Biochemist: The serine of the Asp-Ser-Leu motif, where carrier domains typically hold their phosphopantetheine arm, marks one end of our site. The target is the carrier domain of adrD, a non-reducing polyketide synthase from Penicillium roqueforti, and the design is a 76-residue minibinder.

Target: SGHFMVVQEMLCDLLGIASDELLPSSNLEDIGVDSLMRTEVLVEIKKRFNFTIDTSSFVEIPDILTLVQTIFPDA

Starting binder: SREAMLARIYRLAREVVAQAARETSDPDRIRRYARSFRDSLIDHHLPELLRDESELEEVARRVREAFEREIERYVA

The predicted pose of the binder on its target:
């Protein structure tokens, strides 16, 4: 979907990895979203999508699909 | 690498201060928000990235300077 693709592109930009390495079910921590990168992702989500996720909510998001559904709930 | 990590942190400083400036025109609120973010980054994230205490202290100093430079762009 278009929403998955824009979130995927954001993660690829931040993580420096190819888009074919990311599936909807990919675990955020496994692909490299931890500690400092978590902070970078939250800041980038606000920049690109004008959407704010607090840290406590973000740590409970297990995969890319769930992240997409959080940012774009009607997708 | 240290240089890649610093580049990432400098980008965070630019964006965090810019986001604060979009949400308020009050210089004191911009400073407080940015400095709170900076302190959290230094206290909670830098120690996970840097094993050497002297390197940690030097990077923390550079991070503080970077945040102050960004703050001055909007409130000075």

Structural biologist: Every structure and outcome here is predicted by computer, and none is measured in an assay. The binder's first two helices lie against the target from Ser35 to Lys47. Each round edits the template, meaning the best binder so far.

Biochemist: First comes R8P+L49W. Binder Arg8, in helix 1, forms a salt bridge with target Glu40. Both it and binder Leu49, in helix 2, lean on target Leu36. Is this an upgrade?

Structural biologist: No, a large predicted downgrade, with no reliable docking. Proline removes the charge and tends to disrupt a helix, while tryptophan may crowd Leu36. Either could be responsible.

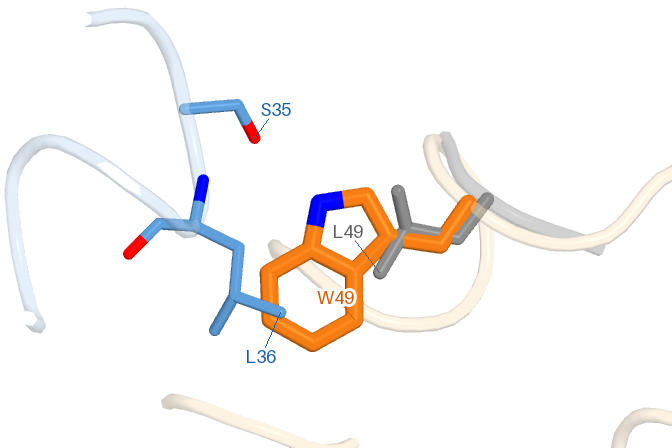
L49W overlaid on the template's pose near target Ser35 and Leu36, with the old side chain gray, the new one orange and target residues blue. Here and below, any dashes link polar atoms that lie close in one sampled model; the text goes by what most predictions agree on, which may be fewer bonds.

Biochemist: Binder Leu12, in helix 1, nestles against target Thr39, Glu40 and Val43. After R8E+L12I, how well does the binder bind?

Structural biologist: Probably far less well; the model cannot place it with confidence. Glutamate would face Glu40 with a like charge, and isoleucine's branch near the backbone may fit poorly.

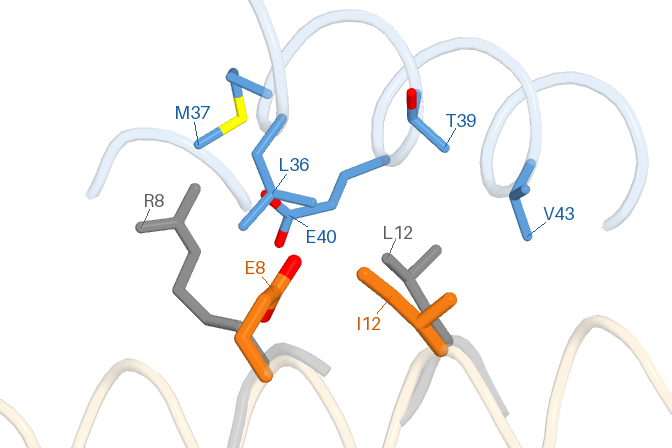
R8E+L12I overlaid on the template's pose near target Leu36, Thr39, Glu40 and Val43.

Biochemist: Binder Phe37, in helix 2, covers target Thr39 and Val43. Does F37V bind more tightly than the template?

Structural biologist: No, predicted binding is much weaker, and the pose becomes uncertain. This single edit shows that the position matters. Valine is presumably too short to cover the same surface.

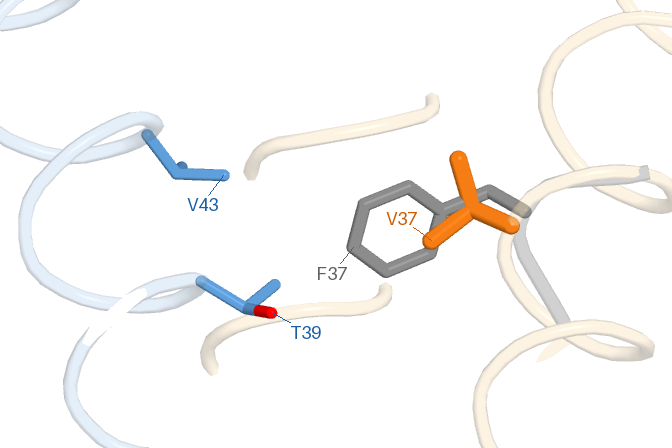
F37V overlaid on the template's pose near target Thr39 and Val43.

Biochemist: Binder Gln19, in helix 1, hydrogen-bonds to the backbone of target Val43 and rests on Lys46. Binder Glu48, in helix 2, hydrogen-bonds to target Ser35. What would you expect from Q19E+E48N?

Structural biologist: Expect much weaker binding, with no settled pose. Glutamate lacks glutamine's hydrogen-bond donor, and asparagine may fall short of Ser35, but their effects cannot be separated.

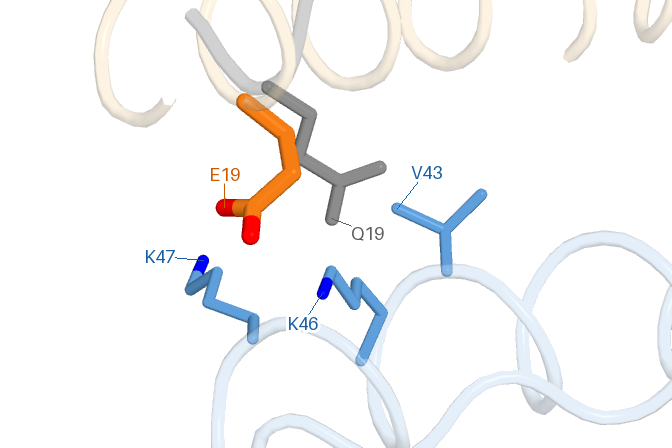
Q19E near target Val43, Lys46 and Lys47.

Biochemist: Binder His45, in helix 2, hydrogen-bonds to target Ser35 and Thr39. Does R8I+H45A improve or worsen binding?

Structural biologist: It worsens it sharply in the prediction, leaving no credible complex. Neither new side chain can form the polar contacts of the old one, which may explain it.

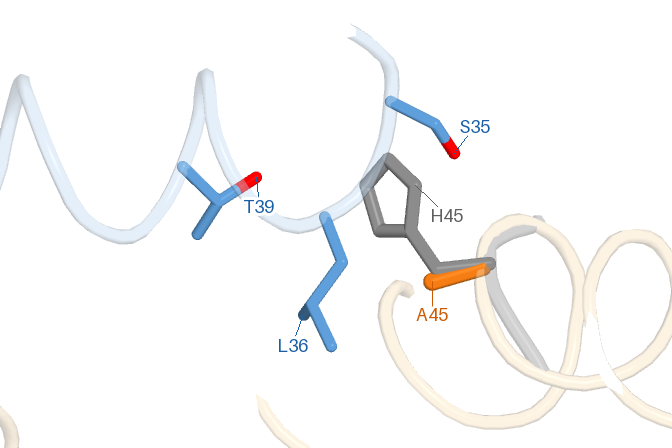
H45A overlaid on the template's pose near target Ser35, Leu36 and Thr39.

Biochemist: R8Q+L49I revisits the two binder residues on target Leu36. Does it outperform the template?

Structural biologist: No, it is predicted to underperform badly, again without dependable docking. Glutamine gives up the salt bridge to Glu40, and isoleucine reshapes the contact with Leu36. Arg8 looks important, though it has only changed alongside other residues.

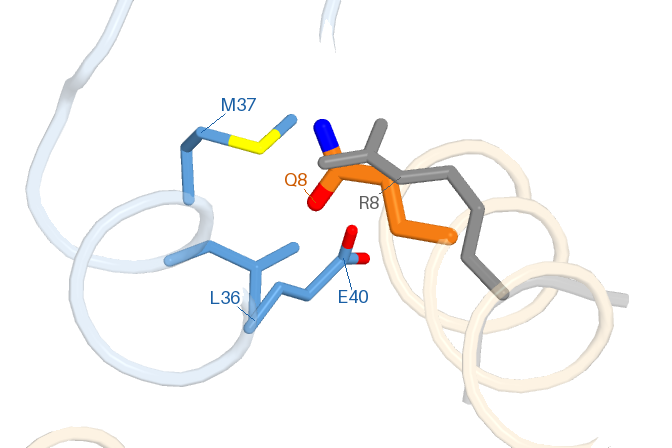
R8Q near target Leu36, Met37 and Glu40.

Biochemist: H45Q replaces the histidine bonded to target Ser35 and Thr39. Is that an upgrade?

Structural biologist: Yes, a predicted upgrade, and it becomes the template. Gln45 only grazes those two residues, so its own contacts don't explain the gain. Elsewhere, binder Glu15 acquires a salt bridge to target Lys47.

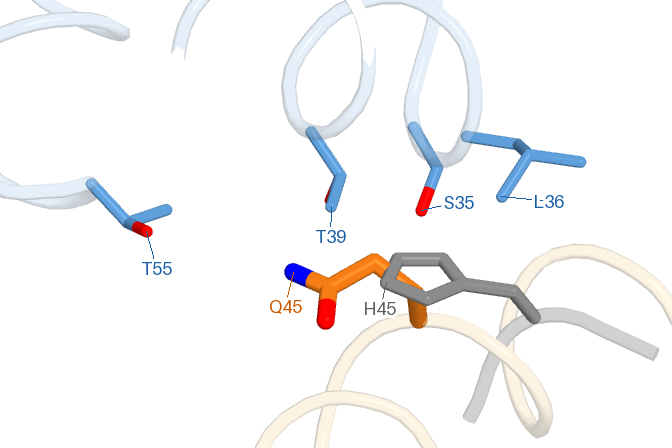
H45Q near target Ser35, Leu36, Thr39 and Thr55.

Biochemist: That Glu15, in helix 1, also rests on target Val43, whose backbone bonds to binder Gln19. After E15D+Q19L, how well does it bind?

Structural biologist: Probably better than before, and both edits are carried forward. Asp15 keeps the Lys47 salt bridge, although it sits near the like-charged target Glu44. Leu19 lies along target Lys46 and Lys47, whose long hydrocarbon stems plausibly suit a nonpolar partner. Binder Arg11 now pairs with Glu44, and binder Arg22 bonds to the Lys46 backbone. Neither edit can take sole credit.

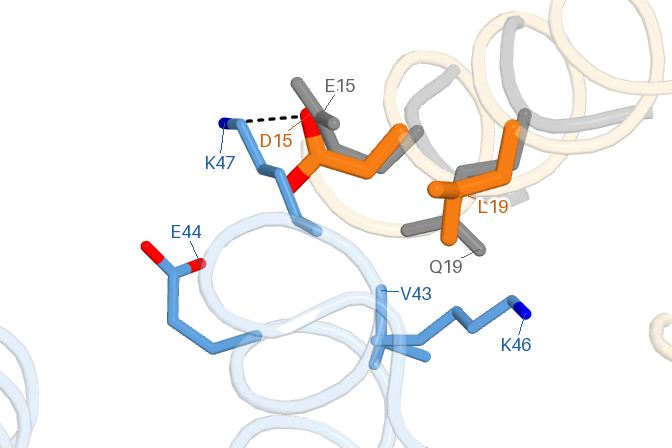
E15D+Q19L near target Val43, Glu44, Lys46 and Lys47.

Biochemist: Q45H puts histidine back where glutamine brushes target Ser35 and Thr39. Does it bind more tightly?

Structural biologist: No, predicted binding is essentially unchanged, so Gln45 stays. Both hydrogen bonds return, while binder Ile9 loses contact with target Leu36. Glutamine's earlier advantage seems to depend on the surrounding sequence.

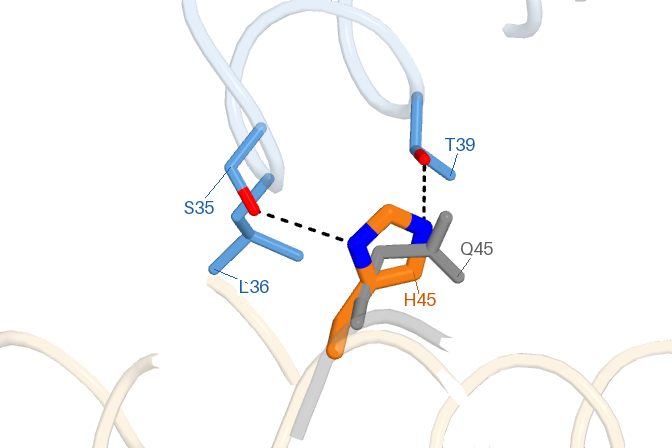
Q45H near target Ser35, Leu36 and Thr39.

Biochemist: Binder Arg11, in helix 1, pairs with target Glu44 but lies close to the positive Lys47. What would you expect from R11K?

Structural biologist: Expect roughly unchanged binding, and the template stands. Lysine keeps both the salt bridge and the like-charged neighbour, suggesting that either positive side chain serves.

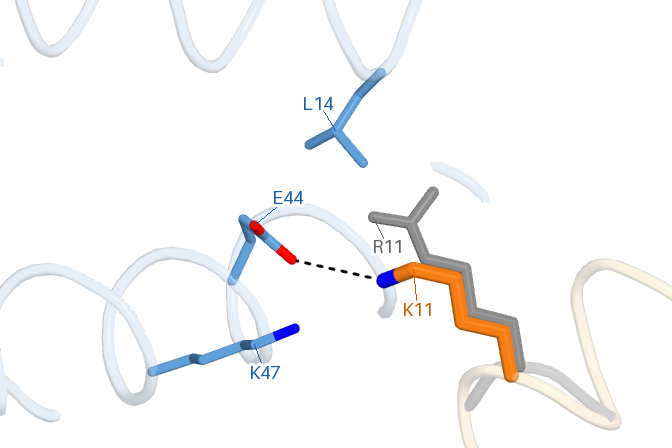
R11K near target Leu14, Glu44 and Lys47.

Biochemist: Binder Ser40, in helix 2, has no lasting target contact, and Gln45 has only light ones. Does S40G+Q45H improve or worsen binding?

Structural biologist: Neither; it looks neutral in the prediction and is not kept. Gly40 stays clear of the target, His45 bonds to Ser35 and Thr39, and Ile9 again leaves Leu36. The glycine appears to add little.

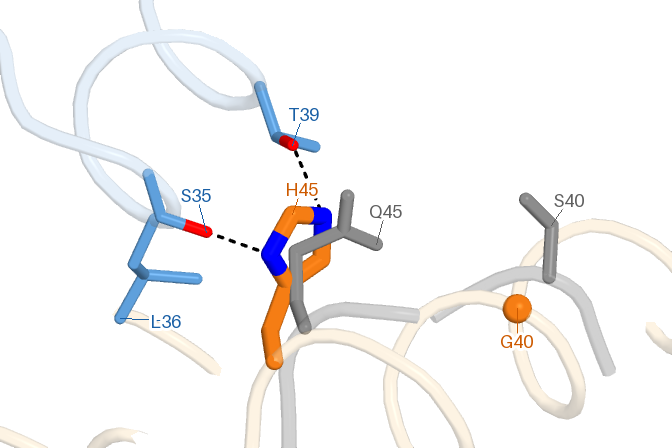
S40G+Q45H, with target Ser35, Leu36 and Thr39 drawn.

Biochemist: L12A+F37Y changes two binder residues that share target Thr39 and Val43. Does it outperform the template?

Structural biologist: No, it falls far behind in the prediction, with no trustworthy pose. Alanine would leave a gap, and tyrosine adds a hydroxyl that may lack room or a partner.

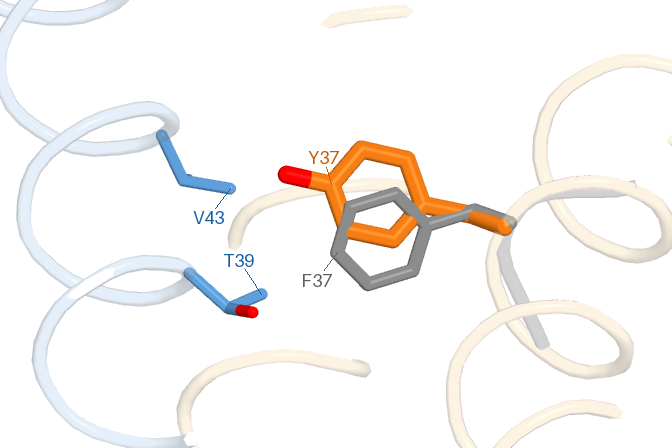
F37Y overlaid on the template's pose near target Thr39 and Val43.

Biochemist: R11K+V17T combines the swap opposite target Glu44 with one at binder Val17, in helix 1, which makes no steady target contact. Is it an upgrade?

Structural biologist: Yes, a predicted upgrade, and both edits enter the template. Lys11 keeps the Glu44 salt bridge, Thr17 stays off the target, and Ile9 slips from Leu36. R11K alone was neutral, which points to Thr17 or the combination, but the contacts offer no explanation.

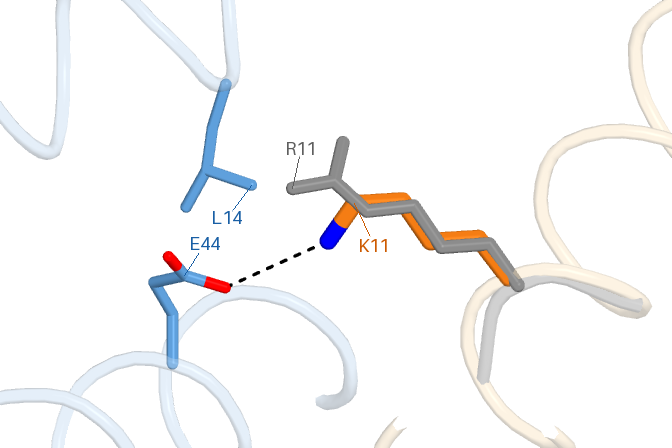
R11K near target Leu14 and Glu44.

Biochemist: In this template, binder Gln45 hydrogen-bonds to target Thr39. After Q45F, how well does it bind?

Structural biologist: Probably less well. The ring settles on target Ser35 and Leu36, but the hydrogen bond goes, and binder Leu12 loses contact with Thr39. This spot seems to prefer a polar side chain such as glutamine or histidine.

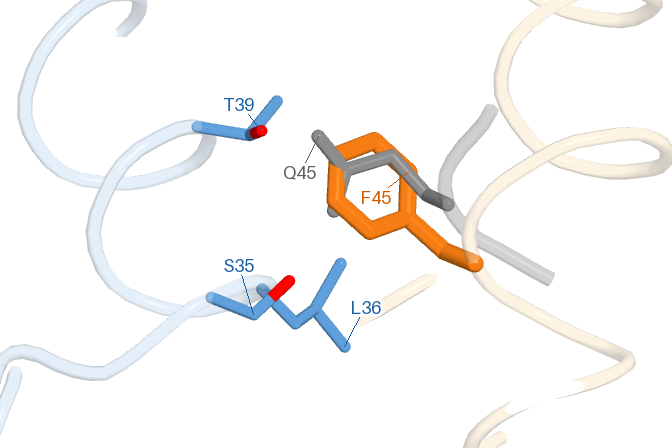
Q45F near target Ser35, Leu36 and Thr39.

Biochemist: R8P+L19F alters the binder's contacts with target Leu36 and Glu40 at one end, and Lys46 and Lys47 at the other. Does it bind more tightly?

Structural biologist: No, predicted binding is far weaker and the placement unreliable. Proline in the helix is an obvious suspect, so this says little about phenylalanine.

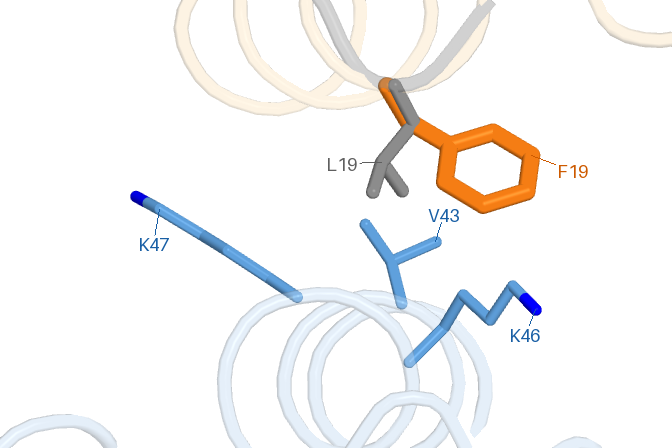
L19F overlaid on the template's pose near target Val43, Lys46 and Lys47.

Biochemist: Binder Met5, in helix 1, just skims target Leu36, while Leu12 sits on Thr39, Glu40 and Val43. What would you expect from M5G+L12A?

Structural biologist: Expect much weaker binding, with no convincing complex. Trimming Leu12 likely removes central packing, though glycine could also loosen the helix.

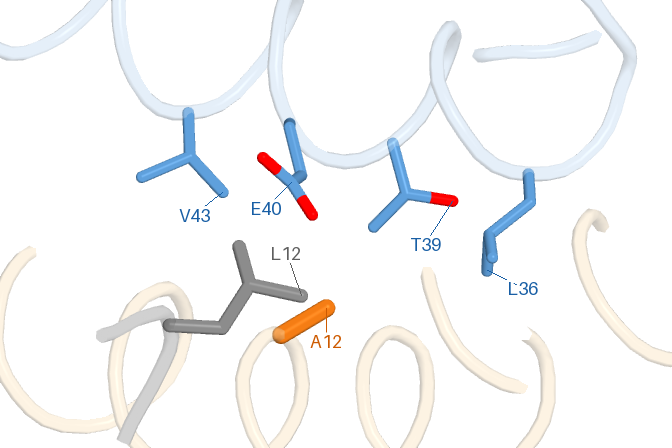
L12A near target Leu36, Thr39, Glu40 and Val43.

Biochemist: L19V shortens the side chain lying on target Lys46 and Lys47. Does it improve or worsen binding?

Structural biologist: Neither; the prediction is neutral, so Leu19 stays. Valine still reaches both lysines, and binder Glu23 gains a salt bridge to Lys46. A smaller aliphatic group apparently suffices.

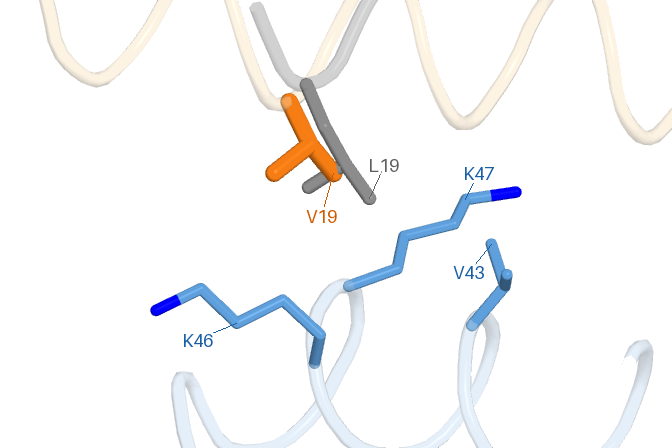
L19V near target Val43, Lys46 and Lys47.

Biochemist: L19Y puts a ring by the same two lysines. Does it outperform the template?

Structural biologist: No, it is predicted to underperform. Tyr19 keeps the Lys46 contact and hydrogen-bonds to target Asn50, and binder Tyr33 bonds to Lys46. However, Tyr19 no longer touches Lys47, and binder Arg22 loses its bond to that residue's backbone. The new bonds seemingly don't compensate.

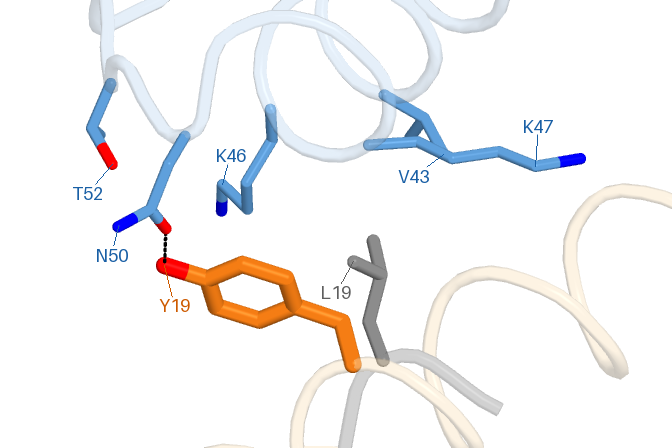
L19Y near target Val43, Lys46, Lys47 and Asn50.

Biochemist: L12A+L19D changes the binder's leucines on target Val43 and on the lysine pair. Is it an upgrade?

Structural biologist: No, a steep predicted downgrade, with the docking unresolved. Aspartate complements the lysines' charge but would cover their stems poorly. Every variant containing L12A has fared this way, so aspartate may not be the cause.

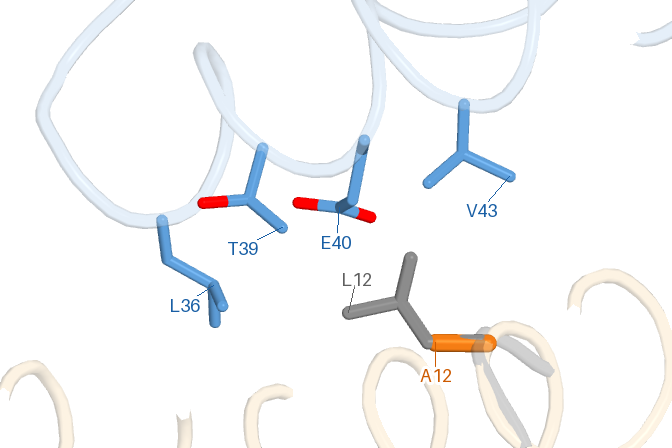
L12A overlaid on the template's pose near target Leu36, Thr39, Glu40 and Val43.

Biochemist: Which design comes out best?

Structural biologist: The one carrying R11K+E15D+V17T+Q19L+H45Q. It is predicted to bind far better than the start, with a confidently modelled interface.

Final binder: SREAMLARIYKLARDVTALAARETSDPDRIRRYARSFRDSLIDHQLPELLRDESELEEVARRVREAFEREIERYVA

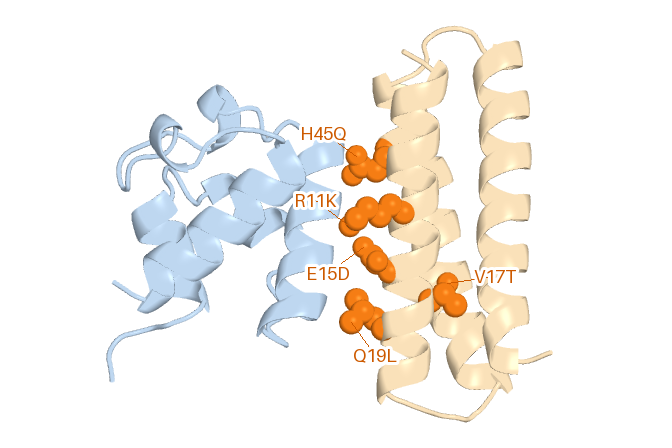
The final complex, with the target pale blue, the binder pale orange and side chains that differ from the start as orange spheres.

Biochemist: So what does this target want from a binder?

Structural biologist: The predictions favor a nonpolar centre, with binder Leu12 and Phe37 over target Thr39 and Val43, Val16 also on Val43, and Leu49 on Leu36. Around it they favor complementary charges: Arg8 for target Glu40, lysine or arginine at 11 for Glu44, and an acid at 15 for Lys47. Binder position 19 suits leucine or valine against the lysine stems, with Arg22 bonding to their backbone. Near target Ser35 and Thr39, they favor polar partners, namely Glu48 and glutamine or histidine at 45.

They argue against shrinking Phe37, or placing tyrosine at 19 or phenylalanine at 45. Replacing Arg8 or Leu12 also looks risky, although that evidence comes entirely from paired edits.